Scientist: The binder covers a surface of an alpha/beta hydrolase from an unclassified Pseudoalteromonas, where exposed hydrophobic side chains flank a polar patch.

The target, possibly one domain of the protein: MNDAIKWLKQHHKLYMIDTKKIAVLGASSGAHMATLFGAMSTNHDTKSPYEAVQAIVNIDGVADLTSTAARMFEDKPGKISYAALWLGGRYAQEPKRWHAVSPVEYLSKHTPATLFINSSHDRFHVGRDAFVAQLIKNNVHQQVHTIPDTPHTFWLFHPWVDEMRSVLASFLNKVLVEENPR

The starting minibinder, 74 residues long: MLTPEQIEAALEQLEELVTQPEPDDDDIDNIFGLIDALAPYLSEEQRARVEKVFAENRGNMFKQARGAGRVIAE

The two are predicted to dock like this:
């Protein structure tokens, strides 16, 4: 488990404001990795040394690799996806590994406040609704912001990047400053 | 963790995706994902191979966005 967390730090962005105010964020496959890192590191059953994560930001990435919807795209016959490459095999060969890297598997009452910023393409937020439902059940702060009529890569273009920055700044200020004052 | 055969197959898939004239959003997602997954394992030669195919095809990934928005660098 700690080796998996160490490997994940090599493949996502970790933003630290100070030792008590850590957020993790990413886009696309990086969003999946950031969401996994945030959920795993705060789940007490994983015994993670990185329990200081206080916010997760998922920009158009999946939160579950094991559902039928996820596997339709990430386990498609003939495709070498990042998931199959990362896990050393397709779902049929490595089902335990596919479950082990699905963020929904690590949800708890300690899961950090989570922001999803999404395009309107359902394919790029598989597992989000289940993730959010569990956060609501656990009274964990969550926000979903959908930007309509965008490409998957909306964070690379105006005006969509401007809207994303505004939503992101508002969320992080609320979670890392207002709710966790120094 | 990755064998040389797995790395080569993934590089070939990456090159196939990048050279498409009009990759869709799913193709673009896989391009980014393969780069992220491969980056820790690539030799200098393999990295140069990836950089070359990107340089030769850099416009393909964003063609569908050009009609709907403006590039950040503008």
């Amino acid at each position: 488990m700690n080796d998996a967390i160490k490997w994940l730090k090599q493949h996502h962005k970790l933003y630290m404001i100070d030792t008590k105010k850590i957020a993790v964020l990413g886009a696309s496959s990086g969003a999946h990795m950031a969401t996994l890192f945030g959920a795993m590191s705060t789940n007490h059953d994983t015994k993670s040394p990185y329990e200081a994560v206080q916010a997760i930001v998922n920009i158009d990435g999946v939160a579950d690799l094991t559902s039928t919807a996820a596997r339709m795209f990430e386990d498609k016959p003939g495709k070498i996806s990042y998931a199959a490459l990362w896990l050393g095999g397709r779902y049929a060969q490595e089902p335990k590994r596919w479950h082990a890297v699905s963020p929904v598997e690590y949800l708890s009452k300690h899961t950090p406040a989570t922001l999803f910023i999404n395009s309107s393409h359902d394919r790029f937020h598989v597992g989000r609704d289940a993730f959010v439902a569990q956060l609501i059940k656990n009274n964990v702060h969550q926000q979903v912001h959908t930007i309509p009529d965008t490409p998957h890569t909306f964070w690379l273009f105006h005006p969509w990047v401007d809207e994303m920055r505004s939503v992101l700044a508002s969320f992080l200020n609320k979670v890392l400053v207002e709710e966790n004052p120094r | 963790m990755l064998t040389p055969e797995q790395i080569e197959a993934a590089l070939e898939q990456l090159e196939e995706l990048v050279t498409q004239p009009e990759p869709d959003d799913d193709d673009i997602d896989n391009i980014f994902g393969l780069i992220d997954a491969l980056a820790p394992y690539l030799s200098e030669e393999q990295r140069a191979r990836v950089e070359k195919v990107f340089a030769e095809n850099r416009g393909n990934m964003f063609k569908q966005a050009r009609g709907a928005g403006r590039v950040i660098a503008e």

Colleague: The structures and binding effects we discuss are all computed, not measured. Every mutation is in the binder, and each step is compared with the incumbent, the best design so far.

Scientist: Take tryptophan in place of Asp25 and asparagine in place of Asp36, both in helix 2. What is the predicted effect on binding?

Colleague: Decline. Asp25 hydrogen-bonds to the target's His121 and His152 backbone, and Asp36 to its Ser29. The variant has no reliable pose. Tryptophan may crowd this polar site, but the mutations are not separated.

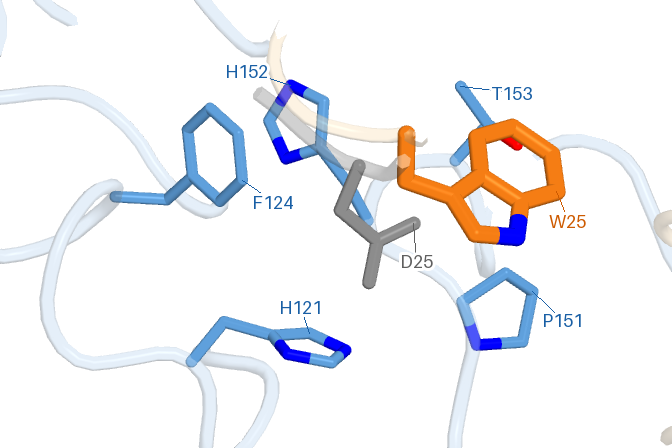
Tryptophan (orange) in place of Asp25 (gray), with the target's His121, Phe124 and His152 (blue). The close-ups each come from a single predicted structure, whose polar contacts are dashed; some don't hold up in repeat predictions, and the text doesn't count them.

Scientist: With methionine in place of Gln13, asparagine in place of Tyr41 and proline in place of Ala68, is the candidate stronger or weaker?

Colleague: Weaker, by prediction, with its placement uncertain. Gln13 in helix 1 hydrogen-bonds to the target's Ile80 backbone, and Ala68 rests on its Trp160; Tyr41 has no steady partner. Methionine cannot make that bond, and proline could distort helix 3.

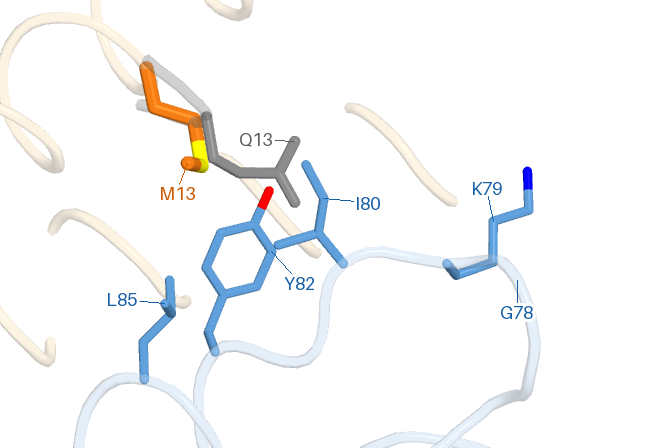
Methionine in place of Gln13, near the target's Lys79 and Ile80.

Scientist: Do glutamine in place of Leu2, asparagine in place of Leu38 and lysine in place of Arg70 strengthen or weaken the complex?

Colleague: They weaken it in the prediction, leaving no dependable pose. Both leucines cover the target's Leu85, which polar replacements probably suit less well. Arg70, in the binder's tail, lies against the target's His158.

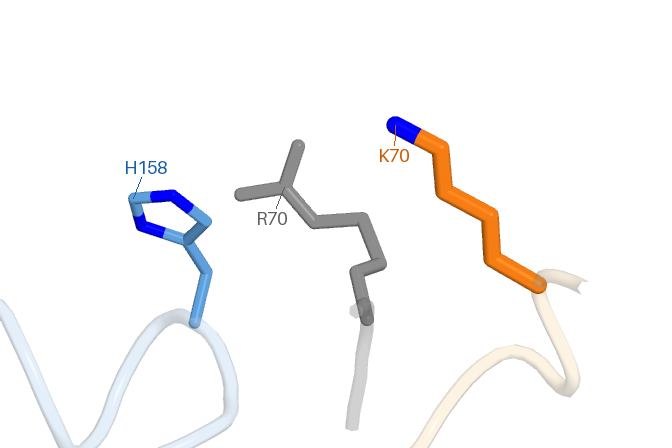
Lysine in place of Arg70, overlaid on the earlier pose, by the target's His158.

Scientist: A verdict on phenylalanine in place of Leu34 with alanine in place of Phe62?

Colleague: Decline, as computed. Leu34 in helix 2 meets the target's Ile80, and Phe62 in helix 3 its Leu156 and Phe157. No clear pose emerges; added bulk at one site or lost hydrophobic cover at the other could be responsible.

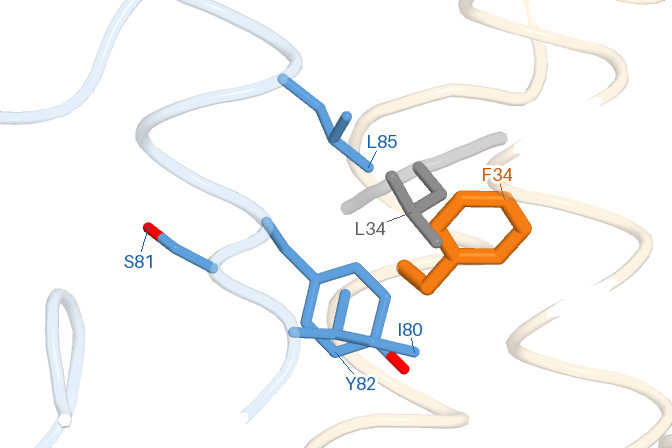
Phenylalanine in place of Leu34, near the target's Ile80, Tyr82 and Leu85.

Scientist: Is glycine in place of Arg70 a stronger or weaker candidate?

Colleague: Much stronger, the prediction says, and it becomes the incumbent. Arg70's packing and backbone hydrogen bond with the target's His158 give way to glancing contact, and binder Asn30 loses its bond to target Ile80. Those losses don't explain the gain. Perhaps glycine's flexibility lets the tail settle better.

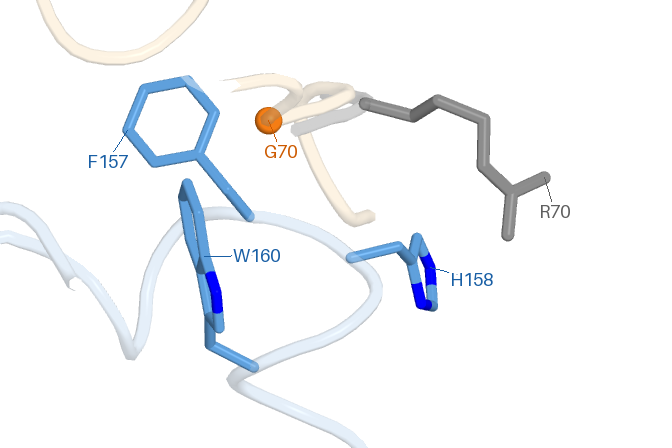
Glycine in place of Arg70, beside the target's Phe157, His158 and Trp160.

Scientist: Does phenylalanine in place of Ala65 strengthen or weaken the complex?

Colleague: It weakens the modelled complex greatly. Ala65 in helix 3 sits against the target's Pro151 and Phe157, and the variant finds no convincing pose. I infer there is too little room for a ring.

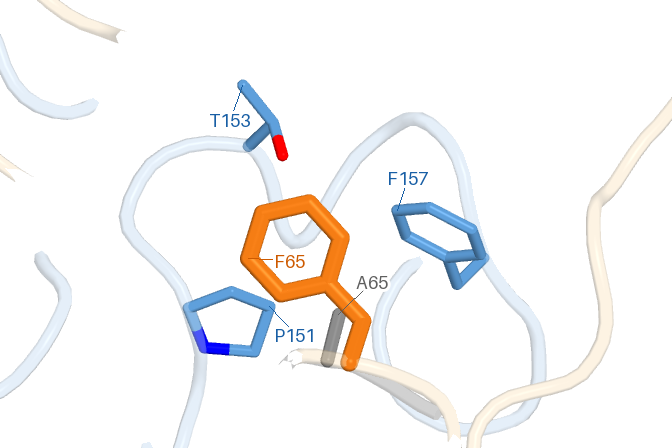
Phenylalanine in place of Ala65, by the target's Pro151, Thr153 and Phe157.

Scientist: What is the consequence of asparagine in place of Asp36 with leucine in place of Ile72?

Colleague: Essentially none is predicted, so the incumbent stays. Asn36 keeps the hydrogen bond to the target's Ser29 and touches its His11, suggesting that the charge is dispensable. In the tail, Leu72 reaches the target's Leu156 as well as Phe157.

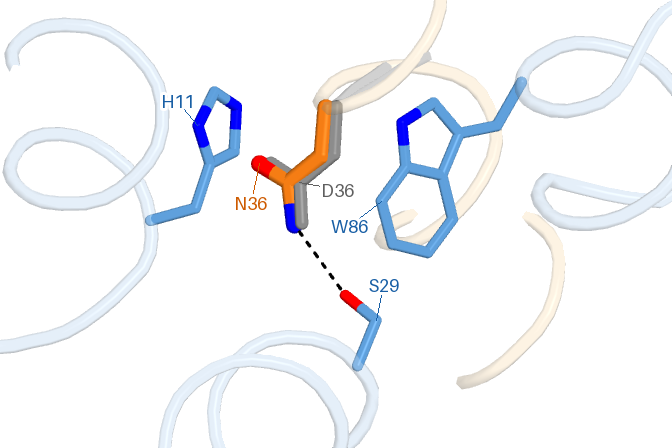
Asparagine in place of Asp36, with the target's His11, Ser29 and Trp86.

Scientist: Stronger or weaker with glycine in place of Ala9, glutamate in place of Asp26 and asparagine in place of Ala68?

Colleague: Much weaker, as modelled, with no trustworthy pose. Ala9 only grazes the target's Ile80, Asp26 forms a salt bridge with its Arg123, and Ala68 meets its Trp160. Glycine may loosen helix 1, glutamate overreach, or asparagine sit poorly on the ring.

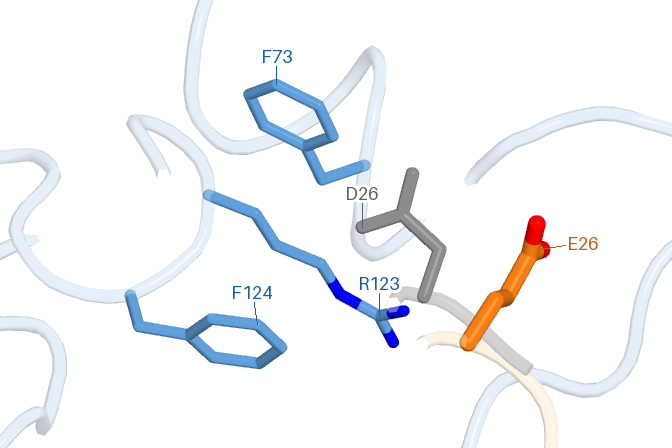
Glutamate in place of Asp26, near the target's Arg123 and Phe124.

Scientist: What do glutamine in place of Asn30, lysine in place of Val71 and leucine in place of Ile72 do to the complex?

Colleague: They are predicted to strengthen it, and all are carried forward. In helix 2, residue 30 trades the target's Lys79 for Tyr82, and binder Asp29 switches a hydrogen bond from target His152 to Tyr82. Lys71 keeps the backbone bond to target His158, while Leu72 adds target Leu156. Some helix 1 contacts go, and no single mutation can take the credit.

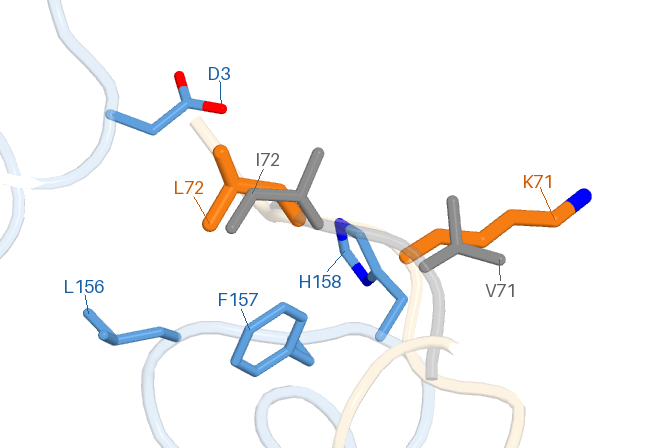
Leucine in place of Ile72 and lysine in place of Val71, with the target's Leu156, Phe157 and His158.

Scientist: Your word for alanine in place of Val18, glutamate in place of Arg58 and tryptophan in place of Phe62?

Colleague: Improvement, by prediction, giving a new incumbent. Trp62 keeps the target's Leu156 and Phe157 and exchanges its Trp7 for Thr153. Neither Ala18 nor Glu58 holds a steady contact, though Arg58 brushes the target's Asn2 and Asp3. The larger ring plausibly covers the hydrophobic patch better, but its effect is not isolated.

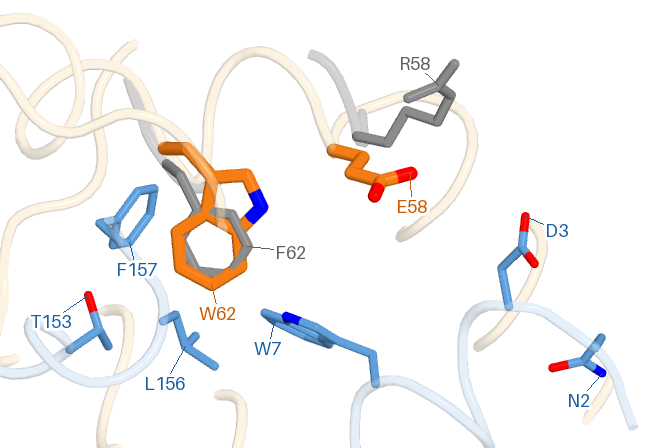
Tryptophan in place of Phe62 and glutamate in place of Arg58, with the target's Asp3, Thr153, Leu156 and Phe157.

Scientist: Would aspartate in place of Leu34 and glutamine in place of Ala37 make a stronger or weaker candidate?

Colleague: A far weaker one, in the prediction. Asp34 puts a charge against the target's Tyr82, where leucine sits in the incumbent. Residue 37 leaves the target's Leu85 for Tyr82 and a hydrogen bond to Glu74. The binder shifts, pulling its Asp25 off target His121 and Phe124. This face of helix 2 seems to prefer nonpolar groups.

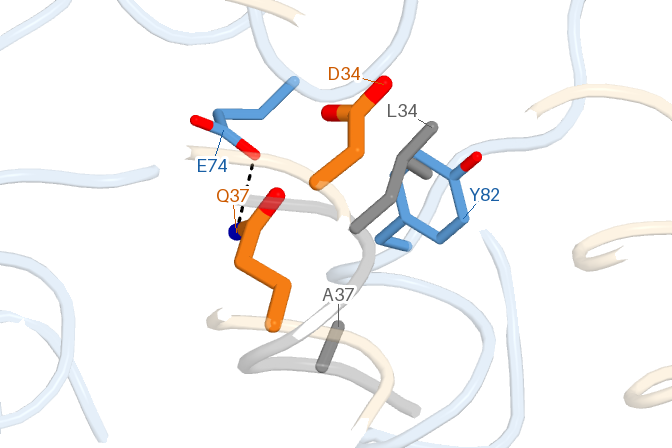
Glutamine in place of Ala37 and aspartate in place of Leu34, by the target's Glu74 and Tyr82, with the old binder overlaid on the new pose.

Scientist: Do glutamate in place of Asp29 and glycine in place of Ala73 strengthen or weaken binding?

Colleague: They weaken predicted binding. Glu29 gains hydrogen bonds to the target's Ser28 and His152 but loses the salt bridge to Arg123. In the tail, Gly73 keeps its backbone bond to target Leu156 but no longer leans on His158. Either loss may outweigh the new bonds.

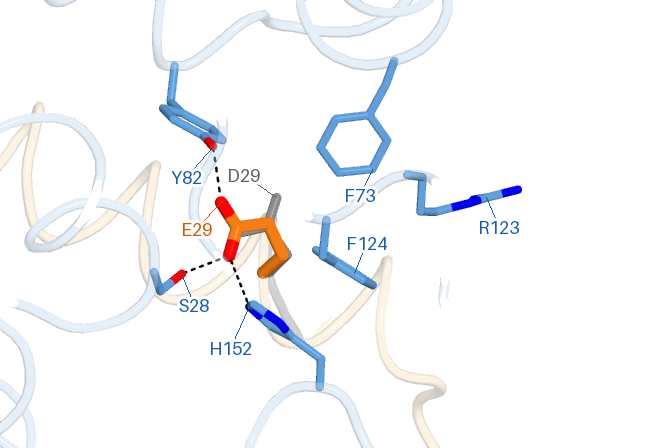
Glutamate in place of Asp29, among the target's Ser28, Tyr82, Arg123 and His152.

Scientist: The effect of isoleucine in place of Leu14?

Colleague: None, as computed, and it is not kept. Neither side chain at this helix 1 position engages the target steadily. Contacts with the target's Ile80 pass from helix 1 to helix 2, apparently an even trade.

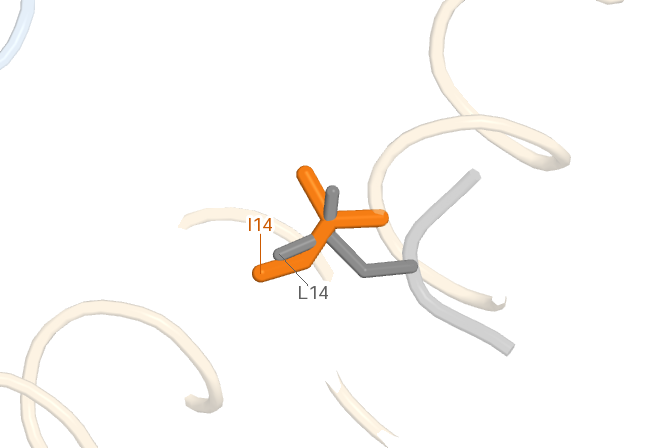
Isoleucine in place of Leu14, with no target residue close enough to draw.

Scientist: Is asparagine in place of Ile28 stronger or weaker?

Colleague: Weaker, the model suggests. Ile28 only skims the target's Thr153, and asparagine has no lasting contact, which explains little. Isoleucine may help hold helix 2 against the rest of the binder.

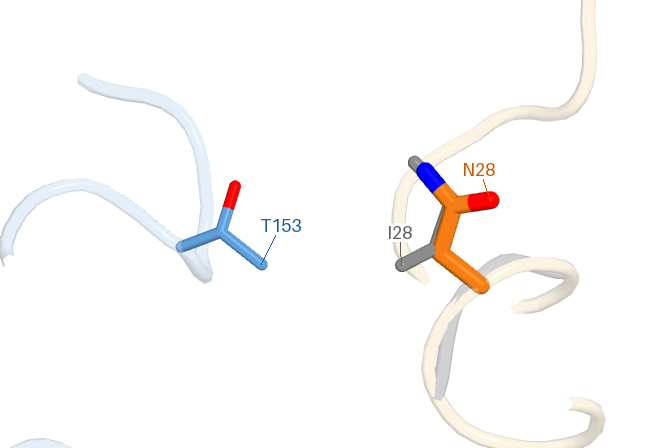
Asparagine in place of Ile28, near the target's Thr153.

Scientist: How does the complex fare with glycine in place of Asp26 and methionine in place of Ala37?

Colleague: It is predicted to weaken sharply. The salt bridge to the target's Arg123 disappears, and Met37 meets its Tyr82 instead of Leu85. The pose moves, again detaching binder Asp25 from target His121 and Phe124. The missing charge or the long side chain could be the cause.

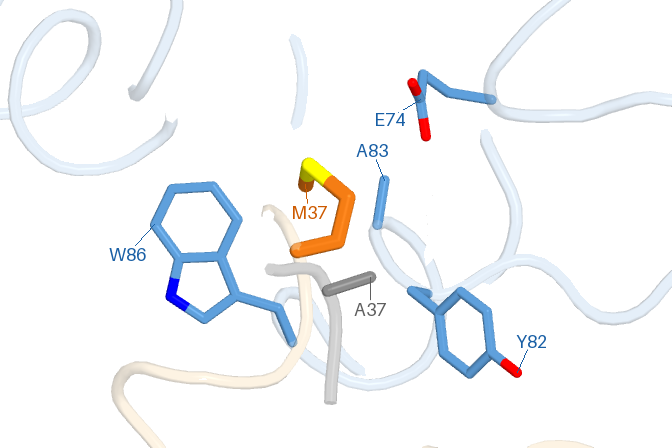
Methionine in place of Ala37, near the target's Tyr82 and Trp86, with the old binder overlaid on the new pose.

Scientist: A verdict on glutamate in place of Leu2 with proline in place of Asp26?

Colleague: Decline, and a steep one by prediction, with no settled pose. Near the binder's N-terminus, a charge replaces the leucine covering target Leu85, while proline cannot pair with target Arg123. Either could matter.

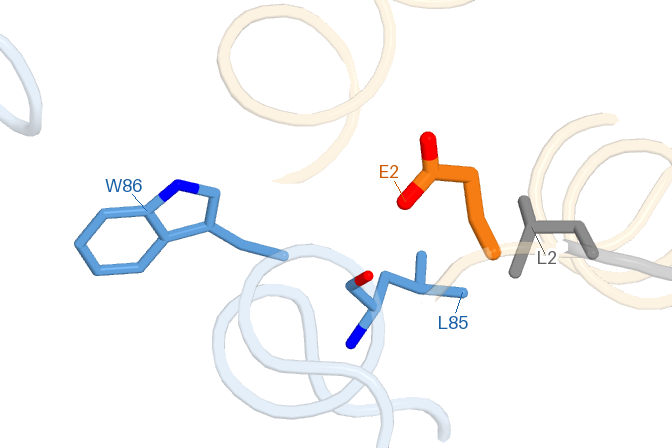
Glutamate in place of Leu2, by the target's Leu85 and Trp86.

Scientist: Stronger or weaker with arginine in place of Gly70, valine in place of Lys71 and isoleucine in place of Leu72?

Colleague: Far weaker, as modelled. This restores the starting tail. Arg70 rests on the target's His158, but residue 71 loses its backbone bond there and binder Ala73 its packing; Ile72 keeps target Phe157 without Leu156. That fits the earlier gain from glycine alone, though all three may contribute.

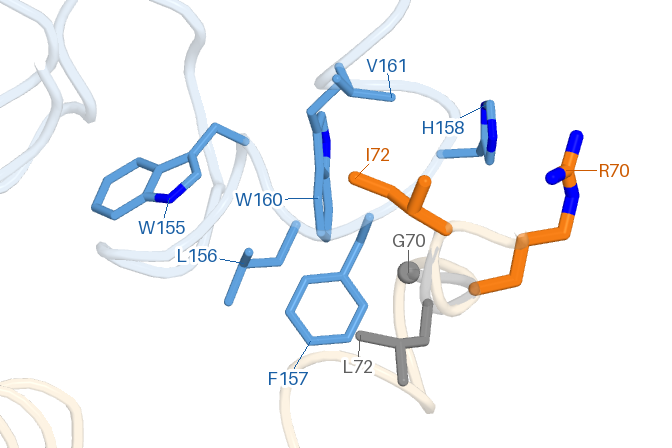
Isoleucine in place of Leu72 and arginine in place of Gly70, with the target's Leu156, Phe157 and His158.

Scientist: Do glutamate in place of Gln13 and valine in place of Ala37 strengthen or weaken the complex?

Colleague: They strengthen it in the prediction, and both are kept. Val37 extends alanine's contact with the target's Leu85 to Tyr82 and Trp86. Glu13 still touches target Ile80 but gives up the backbone hydrogen bond, which binder Gln30 now makes. Compact valine may fit where longer side chains cannot, though the pair shares the result.

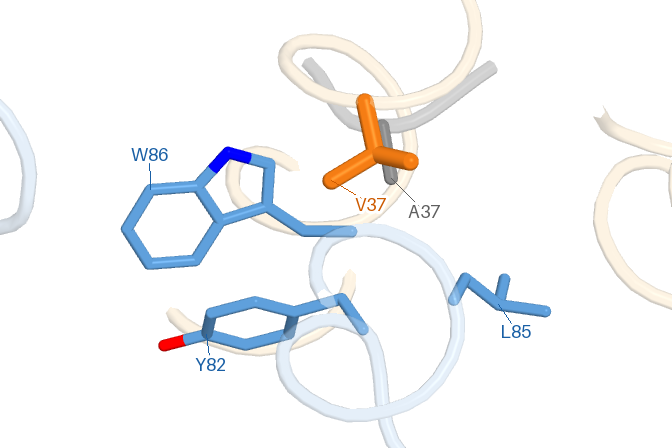
Valine in place of Ala37, with the target's Tyr82, Leu85 and Trp86.

Scientist: Which design is best overall?

Colleague: That one, with a confidently modelled interface and predicted binding far better than at the start.

Its sequence: MLTPEQIEAALEELEELATQPEPDDDDIDQIFGLIDVLAPYLSEEQRARVEKVFAENEGNMWKQARGAGGKLAE

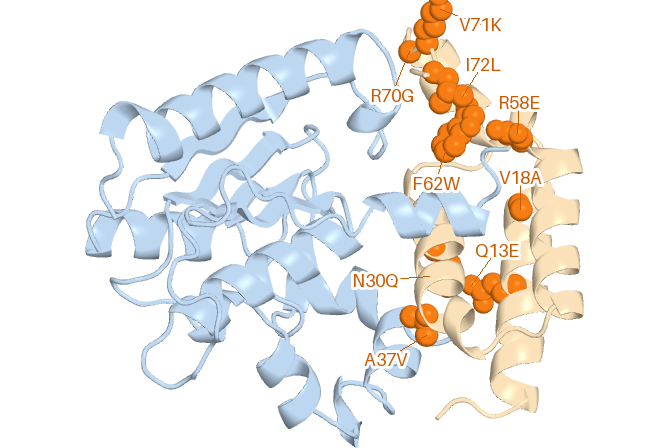
The final complex, target pale blue and binder pale orange, with side chains that differ from the start as orange spheres.

Scientist: So what does this target want from a binder?

Colleague: The predictions favor short acidic side chains at the polar patch: binder Asp25 at the target's His121 and His152, and Asp26 and Asp29 at its Arg123. Binder position 36 can offer aspartate or asparagine to target Ser29, and Gln30 bonds to the target's Ile80 backbone.

On either side they favor fitted hydrophobic groups. Binder Leu2, Leu34 and Val37 cover the target's Tyr82, Leu85 and Trp86. Binder Trp62 and Leu72 cover its Leu156 and Phe157, with small alanines at 65 and 68. Glycine at 70 is the clearest single gain, in a tail whose backbone pairs with the target's Leu156 and His158.

They argue against bulk at binder position 65 and asparagine at 28. Less certainly, since these mutations come in groups, they disfavor replacing the three aspartates at 25, 26 and 29, long side chains at 37, and polar groups at 2, 34 or 38.